Shaping a nanobody against an acidic surface of a transcriptional antiterminator

An acidic protein surface poses an awkward problem: its carboxylates are comfortable in water, and a binder that covers them must offer something in return while also fitting the hydrophobic side chains nearby. The site here, on a transcriptional antiterminator from a BD1-7 clade bacterium, mixes aspartates and glutamates with leucines and valines across strands, loops and helical turns. The binder is a 116-residue nanobody. All structures and outcomes described here are computed predictions, and none has been checked by experiment.

Target sequence: MVSCQLYDYIEIACLYRIPVDLTLVSDALVEGIAVDTCIELGAEFMVLDHLELAKASDEPQRLKIDISTIKIMAARVKNPHFDQVNFIEET

Starting nanobody: QVQLQESGGGLVQAGGSLRLSCVASGRDVSKIMLVWFRQAPGKERKFVAAIVDSTTTYAESVKGRFTISRDNAKNTVHLQMNSLKPEDTAVYYCHSRDGRLGRDYWGKGTQVTVSS

Predicted starting complex, target first:
Amino acid sequence: MVSCQLYDYIEIACLYRIPVDLTLVSDALVEGIAVDTCIELGAEFMVLDHLELAKASDEPQRLKIDISTIKIMAARVKNPHFDQVNFIEET
Amino acid sequence: QVQLQESGGGLVQAGGSLRLSCVASGRDVSKIMLVWFRQAPGKERKFVAAIVDSTTTYAESVKGRFTISRDNAKNTVHLQMNSLKPEDTAVYYCHSRDGRLGRDYWGKGTQVTVSS
């Protein structure tokens, strides 16, 4: 479950286009620049711009990550808003 | 040390299909972002498709024709290539990057040739 406070951090990351590392509940690691959120089929997604894939493409390559699957969001750059946000899904 | 090994390339006529495989060792494919790239002779390496967790993305030029999938039991990622065109001719590479350690892992590549 995603709390309102946690969603606020996702919105901040997108607003300021903060580069992040996501650790998913599967323990998969994903990196990219936060750029947007969207709703598809009743689920909310965080949209990341993946710079390395974009370099090898004619267009931006964006990853849609289901927000409910995010365990940890860590900033890749220092910023005044957050360093790391832990999603509380472990109990 | 992580190793990636591609297979499944070959010669096929336009409109045909091939299925590429990338077998990983030393790393669990369910925990990594695995990317297919391709490189035609004399051209830059180009993105084809990527998979991480349940998320897939495709280059526009292959969307609807190629499908990336993962078989966790075999530690393998597949690229199903349908409706092949001569412009799909390239060496196809699988790749994974450990962003925290800054390490890139590349396979040796597999040749795909599509004749007109």

Numbering runs sequentially along each chain rather than by an antibody scheme, and every replacement is in the binder. At the start, the binder's Met33, Val35 and Phe47 gather around target Leu53, CDR2 lies against target Leu24, Ser26 and Leu63, and binder Lys31 and Arg97 pair with target Asp27 and Glu31, respectively.

The first variant changes Asp53 to Tyr in CDR2, and as a result predicted affinity decreases. The aspartate rests on target Leu24 and hydrogen-bonds to target Ser26. With tyrosine the complex has no reliable placement, so there are no new contacts to read, but a large ring is probably a poor substitute for a compact acceptor beside this loop.

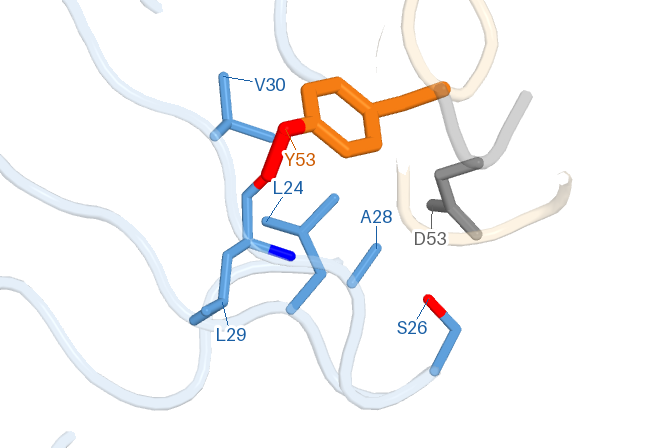
Asp53 to Tyr near target Leu24, Ser26 and Val30, with the old side chain in gray, the new one in orange and target residues in blue. In every panel, a dashed line is a polar contact in that particular model; a bond that most other predictions lack is treated as absent in the text.

For Val35 to Leu, at the end of CDR1, the model expects binding to fall sharply. Valine packs against target Leu53, and with leucine no dependable binding geometry emerges. Both are hydrophobic, so the likely difficulty is shape, with too little room for the longer side chain.

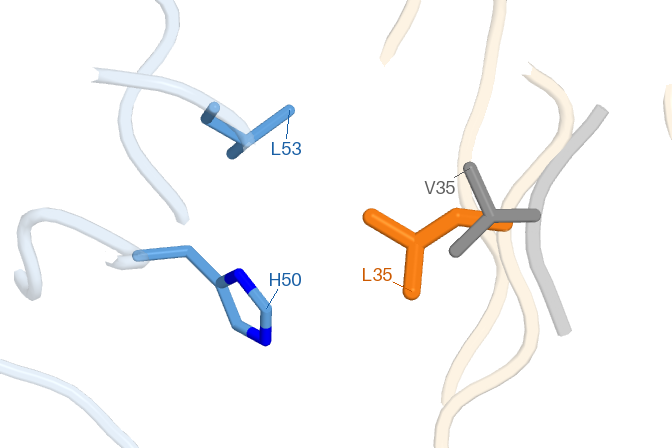
Val35 to Leu beside target His50 and Leu53.

Gly102 to Arg, in CDR3, is predicted to strengthen binding greatly. Glycine has no lasting contact, whereas arginine forms salt bridges with target Asp21 and Glu31. Its broad, positive guanidinium suits neighboring carboxylates, apparently well enough to outweigh the closeness of target Arg76. The nanobody also shifts: its Ser30 gains a backbone hydrogen bond to target Ser26 and its Arg45 bonds to the backbone of target Ala56, while its Lys46 leaves target Asp58 and its Phe47 leaves target Leu53. This becomes the best design so far.

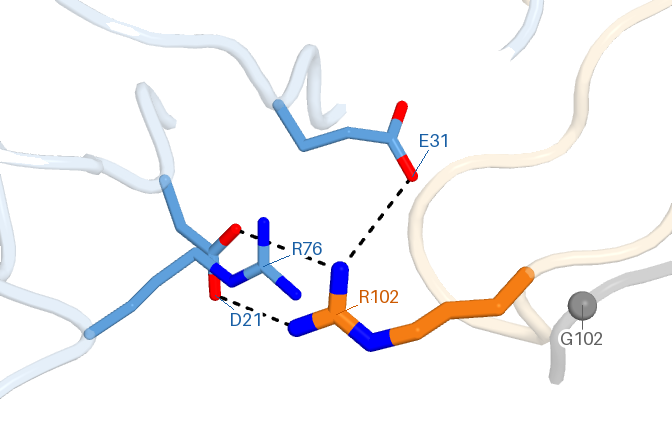
Gly102 to Arg with target Asp21, Glu31 and Arg76, the old binder superimposed on the new pose.

The next variant combines Lys31 to Asn in CDR1, Thr57 to Met in CDR2 and Arg102 to Asn, and predicted affinity drops steeply. Asn31 still touches target Asp27 but cannot form a salt bridge, and Asn102 has no steady partner. Met57 packs on target Leu53 and Leu63 but gives up threonine's hydrogen bond to the backbone of target Lys64. The pose moves and some starting contacts return. Lost charge pairing is a plausible cause, though the replacements cannot be separated.

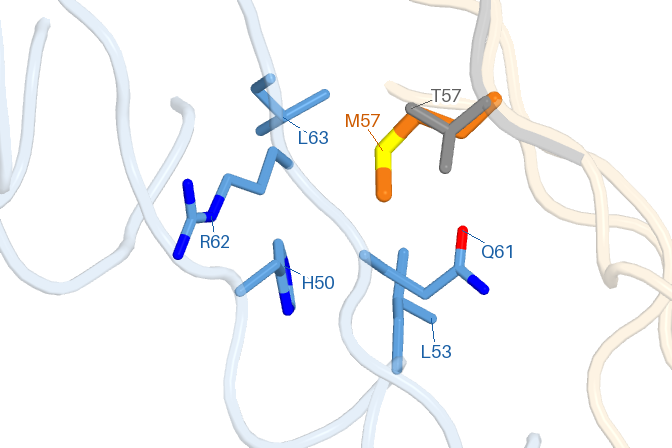
Thr57 to Met among target Leu53, Gln61 and Leu63, the old binder superimposed on the new pose.

For Lys31 to Glu, Thr55 to Ile in CDR2 and Gly99 to Ala in CDR3, the model expects binding to fall. The charge reversal turns a salt bridge with target Asp27 into a like-charge encounter. Ile55 packs on target Leu63 and Ile65, but lacks the hydroxyl that lets threonine bond to the backbone of target Asp66. Ala99 settles on target Leu29 and the pose shifts. The added packing seems not to repay the polar losses.

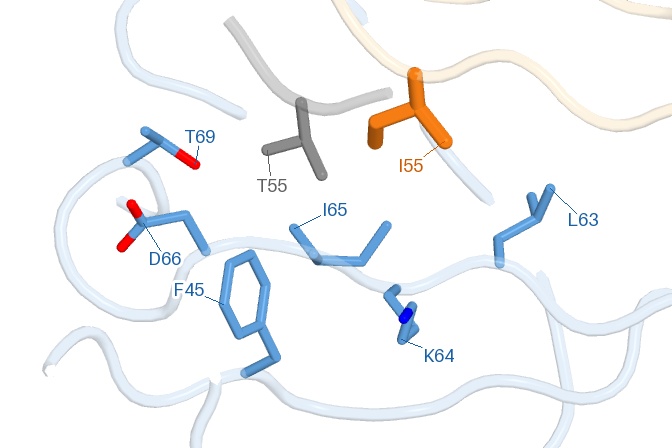
Thr55 to Ile near target Phe45, Leu63, Ile65 and Asp66.

Ala50 to Pro and Asp53 to Ser in CDR2, together with Arg97 to Gly in CDR3, weaken predicted binding severely. No trustworthy pose remains. In the best design so far, Ala50 only grazes target Leu63, but Asp53 bonds to the backbone of target Val25 and Ser26 and to the Ser26 side chain, while Arg97 pairs with target Glu31. Serine may be too short for that network, glycine removes the charge, and proline could distort the binder's strand; any of these might be responsible.

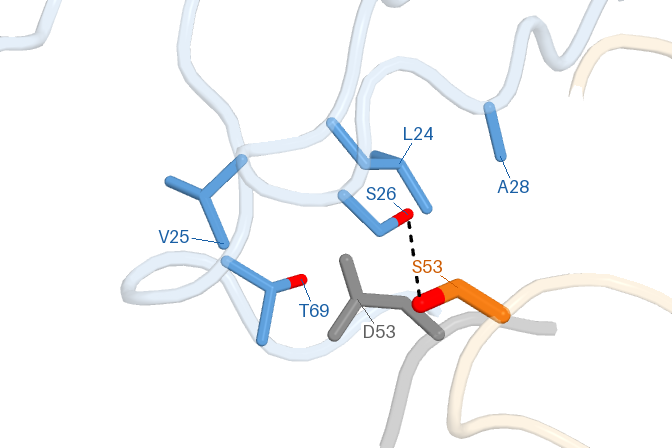
Asp53 to Ser beside target Leu24, Val25, Ser26 and Thr69.

As a result of Asp28 to Ser, Ile32 to Leu and Leu34 to Met, all in CDR1, computed affinity increases. The contacts do not explain it: binder positions 28 and 34 have no steady partner before or after, and position 32 just brushes target Ala28 either way. Removing a negative charge near an acidic target could help, as could repacking within the loop, but both are conjecture. All three replacements are carried forward.

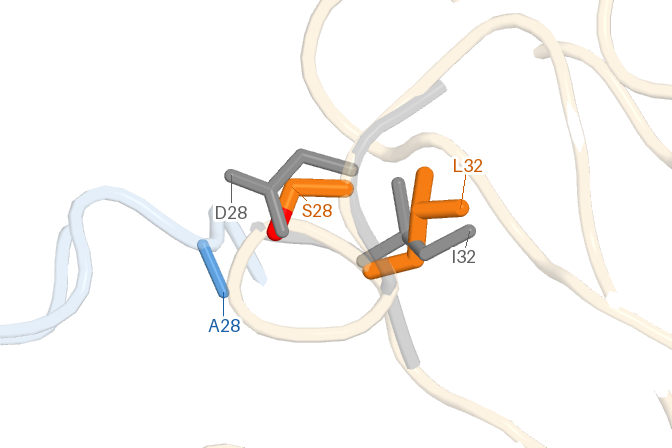
Ile32 to Leu and Asp28 to Ser, with target Ala28.

For Arg102 to Tyr, the model expects a large fall in binding. Tyrosine looks well accommodated, hydrogen-bonding to target Asp21 and Arg76 and packing on the latter. But the salt bridges to target Asp21 and Glu31 are gone, and binder Arg100 loses its bond to the backbone of target Asp27. Neutral hydrogen bonds appear to be no match for a positive charge here, even with the repulsion from target Arg76 removed.

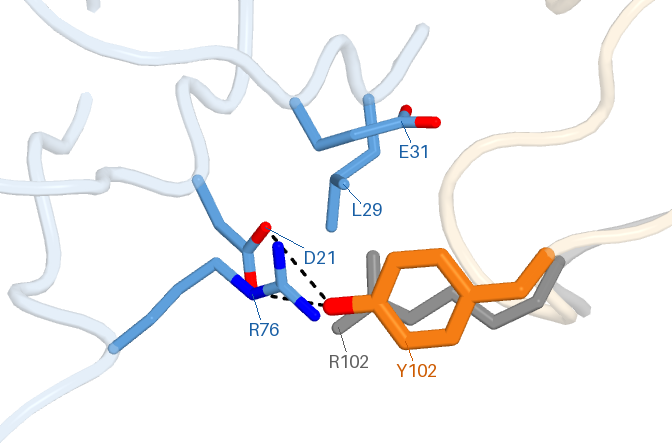
Arg102 to Tyr among target Asp21, Leu29, Glu31 and Arg76.

Met33 to Leu in CDR1, Thr56 to Ile in CDR2 and Arg97 to Tyr are together predicted to weaken binding greatly. Leu33 keeps methionine's partners, target His50, Leu53 and Leu63, and position 56 loses only a glancing contact with target Lys64. Tyr97 still packs on target Glu52 but exchanges the salt bridge with target Glu31 for a hydrogen bond and packing. That lost charge is the most obvious suspect, although it is not tested alone.

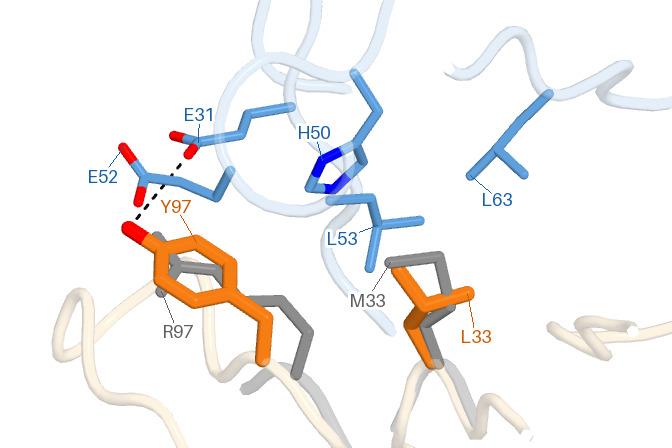
Met33 to Leu and Arg97 to Tyr, with target Glu31, His50, Glu52, Leu53 and Leu63.

With Ala50 to Leu, Val52 to Ile and Ser54 to Tyr, all in CDR2, predicted affinity decreases. Each larger side chain gains packing: Leu50 on target Leu63, Ile52 on target Ala28, and Tyr54 on target Val25 and Thr69. Meanwhile binder Met33 loses target Leu63, binder Asp53 loses target Thr69, and a salt bridge between binder Lys46 and target Glu59 breaks. The new bulk seems to displace existing contacts.

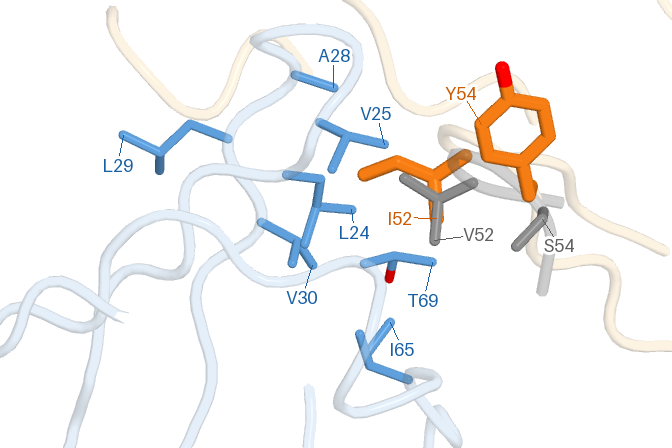
Val52 to Ile and Ser54 to Tyr near target Leu24, Val25, Ala28, Val30 and Thr69.

For Arg102 to Gly, a return to the starting residue, the model expects binding to fall a long way. The salt bridges with target Asp21 and Glu31 vanish, as do the bonds from binder Ser30 to target Ser26 and from binder Arg45 to target Ala56. Those arrived with the arginine, which suggests that it helps seat the whole nanobody.

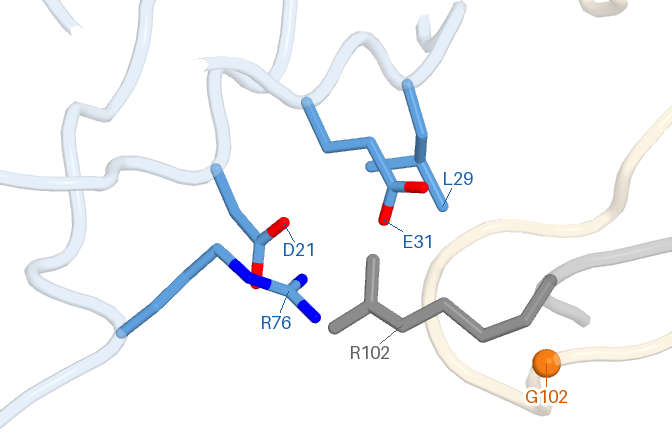
Arg102 to Gly beside target Asp21, Leu29, Glu31 and Arg76.

Thr55 to Ser strengthens predicted binding. Serine keeps the hydrogen bond to the backbone of target Asp66 and the packing on target Ile65, while shedding contact with target Phe45 and Lys64; binder Val52 also leaves target Val30. Lost packing does not readily explain a gain, but perhaps the hydroxyl sits more comfortably without the adjacent methyl. This is now the best design so far.

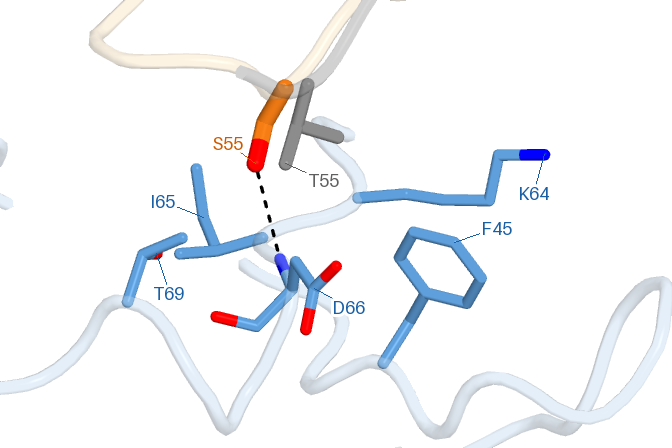
Thr55 to Ser with target Phe45, Lys64, Ile65 and Asp66.

After Ser30 to Phe in CDR1, computed affinity roughly holds. The hydrogen bond to target Ser26 runs through the backbone and survives the replacement. The ring adds packing on that serine, while binder Lys31 loses its salt bridge to target Asp27, and the effects may cancel. Ser30 stays.

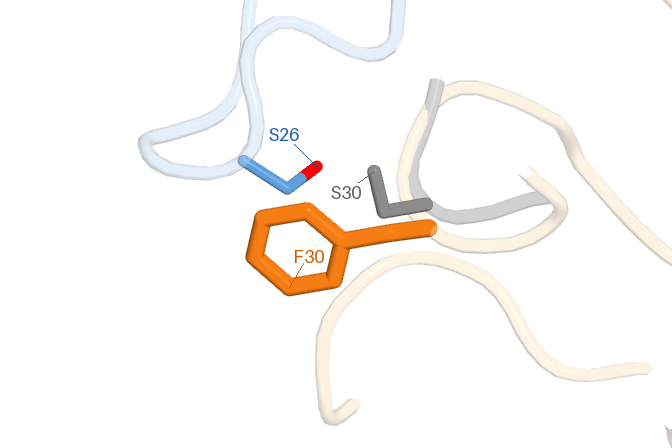
Ser30 to Phe next to target Ser26.

For Ala50 to Tyr, the model expects binding to fall steeply. Where alanine scarcely reaches target Leu63, tyrosine packs on it and bonds to the backbone of target Lys64. These are precisely the contacts that binder Thr57 now loses. Tyrosine seems to evict a well-placed neighbor, and the return of binder Val52 to target Val30 does not compensate.

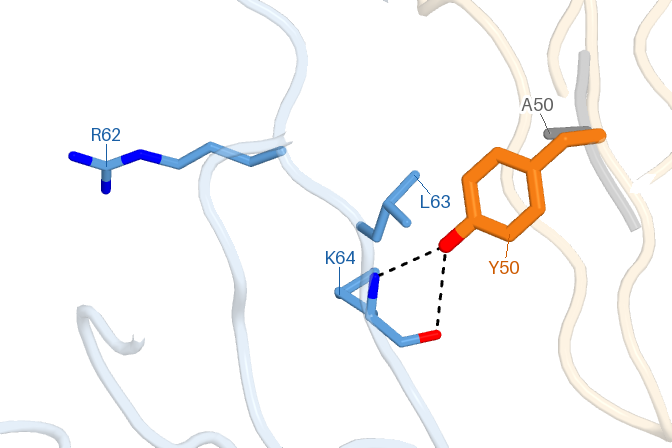
Ala50 to Tyr against target Arg62, Leu63 and Lys64.

Arg100 to Trp, in CDR3, leaves predicted binding essentially unchanged. Tryptophan preserves the hydrogen bond to the backbone of target Asp27 and the packing on target Leu29, and adds contact with target Thr23. This arginine forms no salt bridge, which may be why a neutral residue can stand in for it. The design keeps Arg100.

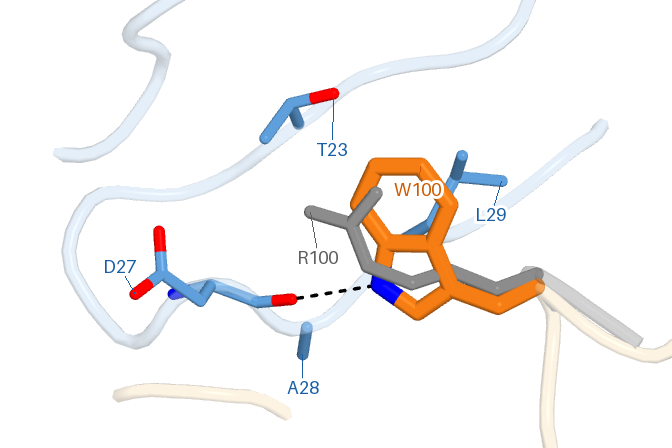
Arg100 to Trp with target Thr23, Asp27, Ala28 and Leu29.

As a result of Gly99 to Leu, Arg102 to Asn and Arg103 to Lys, all in CDR3, predicted affinity decreases sharply. Leu99 packs across target Leu29, Val30 and Glu31, which glycine hardly reaches, and position 103 remains without a steady partner. Asn102 abandons the salt bridges, and binder Lys31 and Arg100 both lose their links to target Asp27. Losing Arg102 could suffice, given the single replacements there, so this says little about Leu99.

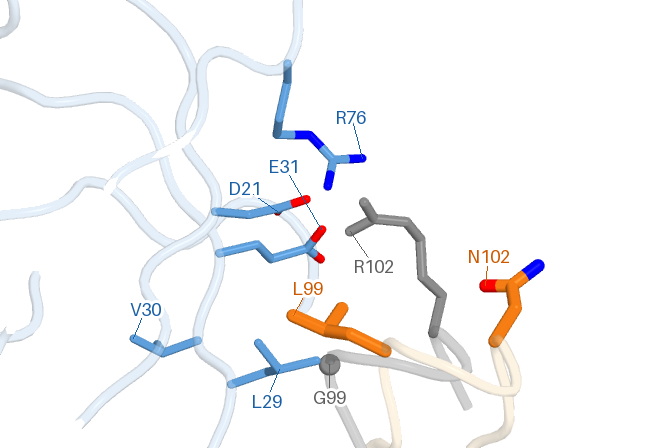
Gly99 to Leu and Arg102 to Asn near target Asp21, Leu29, Val30, Glu31 and Arg76.

For Ser30 to Val, Ser55 to Leu and, in CDR3, Asp104 to Tyr, the model expects a large loss of binding. Tyr104 removes a like-charge approach to target Glu52 but only skims target Glu31 and Arg76. Val30 loses the backbone bond to target Ser26, and Leu55 loses the bond to target Asp66 and most of the contact with target Ile65. The pose shifts, drawing binder Met33 off target Leu53 and Leu63. The lost hydrogen bonds may account for this, but no single replacement can be blamed.

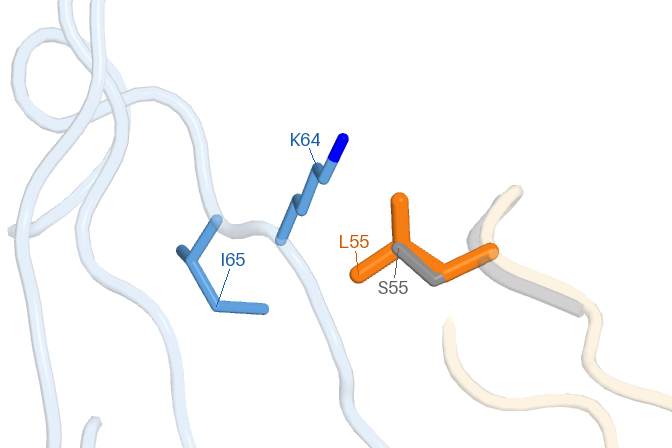
Ser55 to Leu beside target Lys64 and Ile65, the old binder superimposed on the new pose.

The best design overall carries Asp28 to Ser, Ile32 to Leu, Leu34 to Met, Thr55 to Ser and Gly102 to Arg. It is predicted to bind far better than the starting nanobody, with a confidently modelled interface.

Final nanobody: QVQLQESGGGLVQAGGSLRLSCVASGRSVSKLMMVWFRQAPGKERKFVAAIVDSSTTYAESVKGRFTISRDNAKNTVHLQMNSLKPEDTAVYYCHSRDGRLRRDYWGKGTQVTVSS

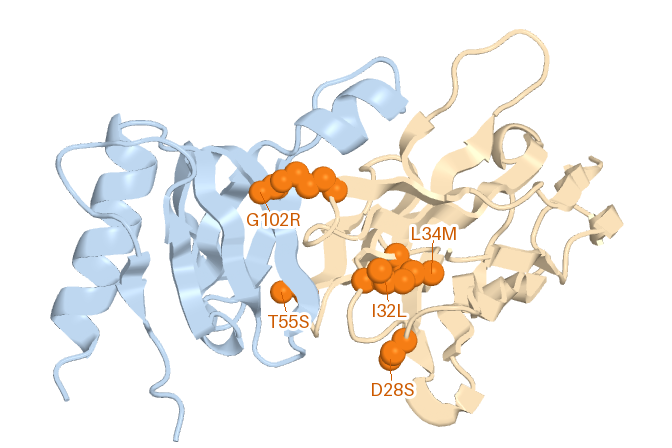
The whole final complex, with the target in pale blue, the binder in pale orange and the side chains that differ from the start as orange spheres.

Above all, the predictions favor positive charge facing target Asp21 and Glu31. Arginine at binder position 102 has the clearest support, and Arg97 probably contributes. Binder Lys31 pairs with target Asp27, though that salt bridge can be lost without a net penalty. In CDR2, the predictions favor compact polar side chains that bond to target backbone: Asp53 at target Val25 and Ser26, Ser55 at target Asp66, and Thr57 at target Lys64. The hydrophobic patch at target Leu53 and Leu63 is served by binder Met33, Val35 and Phe37, with a small Ala50 leaving room alongside.

Binder positions 30 and 100 tolerate an aromatic ring without a clear gain. The things to avoid, on these predictions, are neutral residues at binder position 102, extra bulk at 35, 50 and 53, and probably the loss of the charge at 97 or the hydroxyl at 55. Added packing is not favored when it costs a well-placed salt bridge or hydrogen bond to the target's backbone.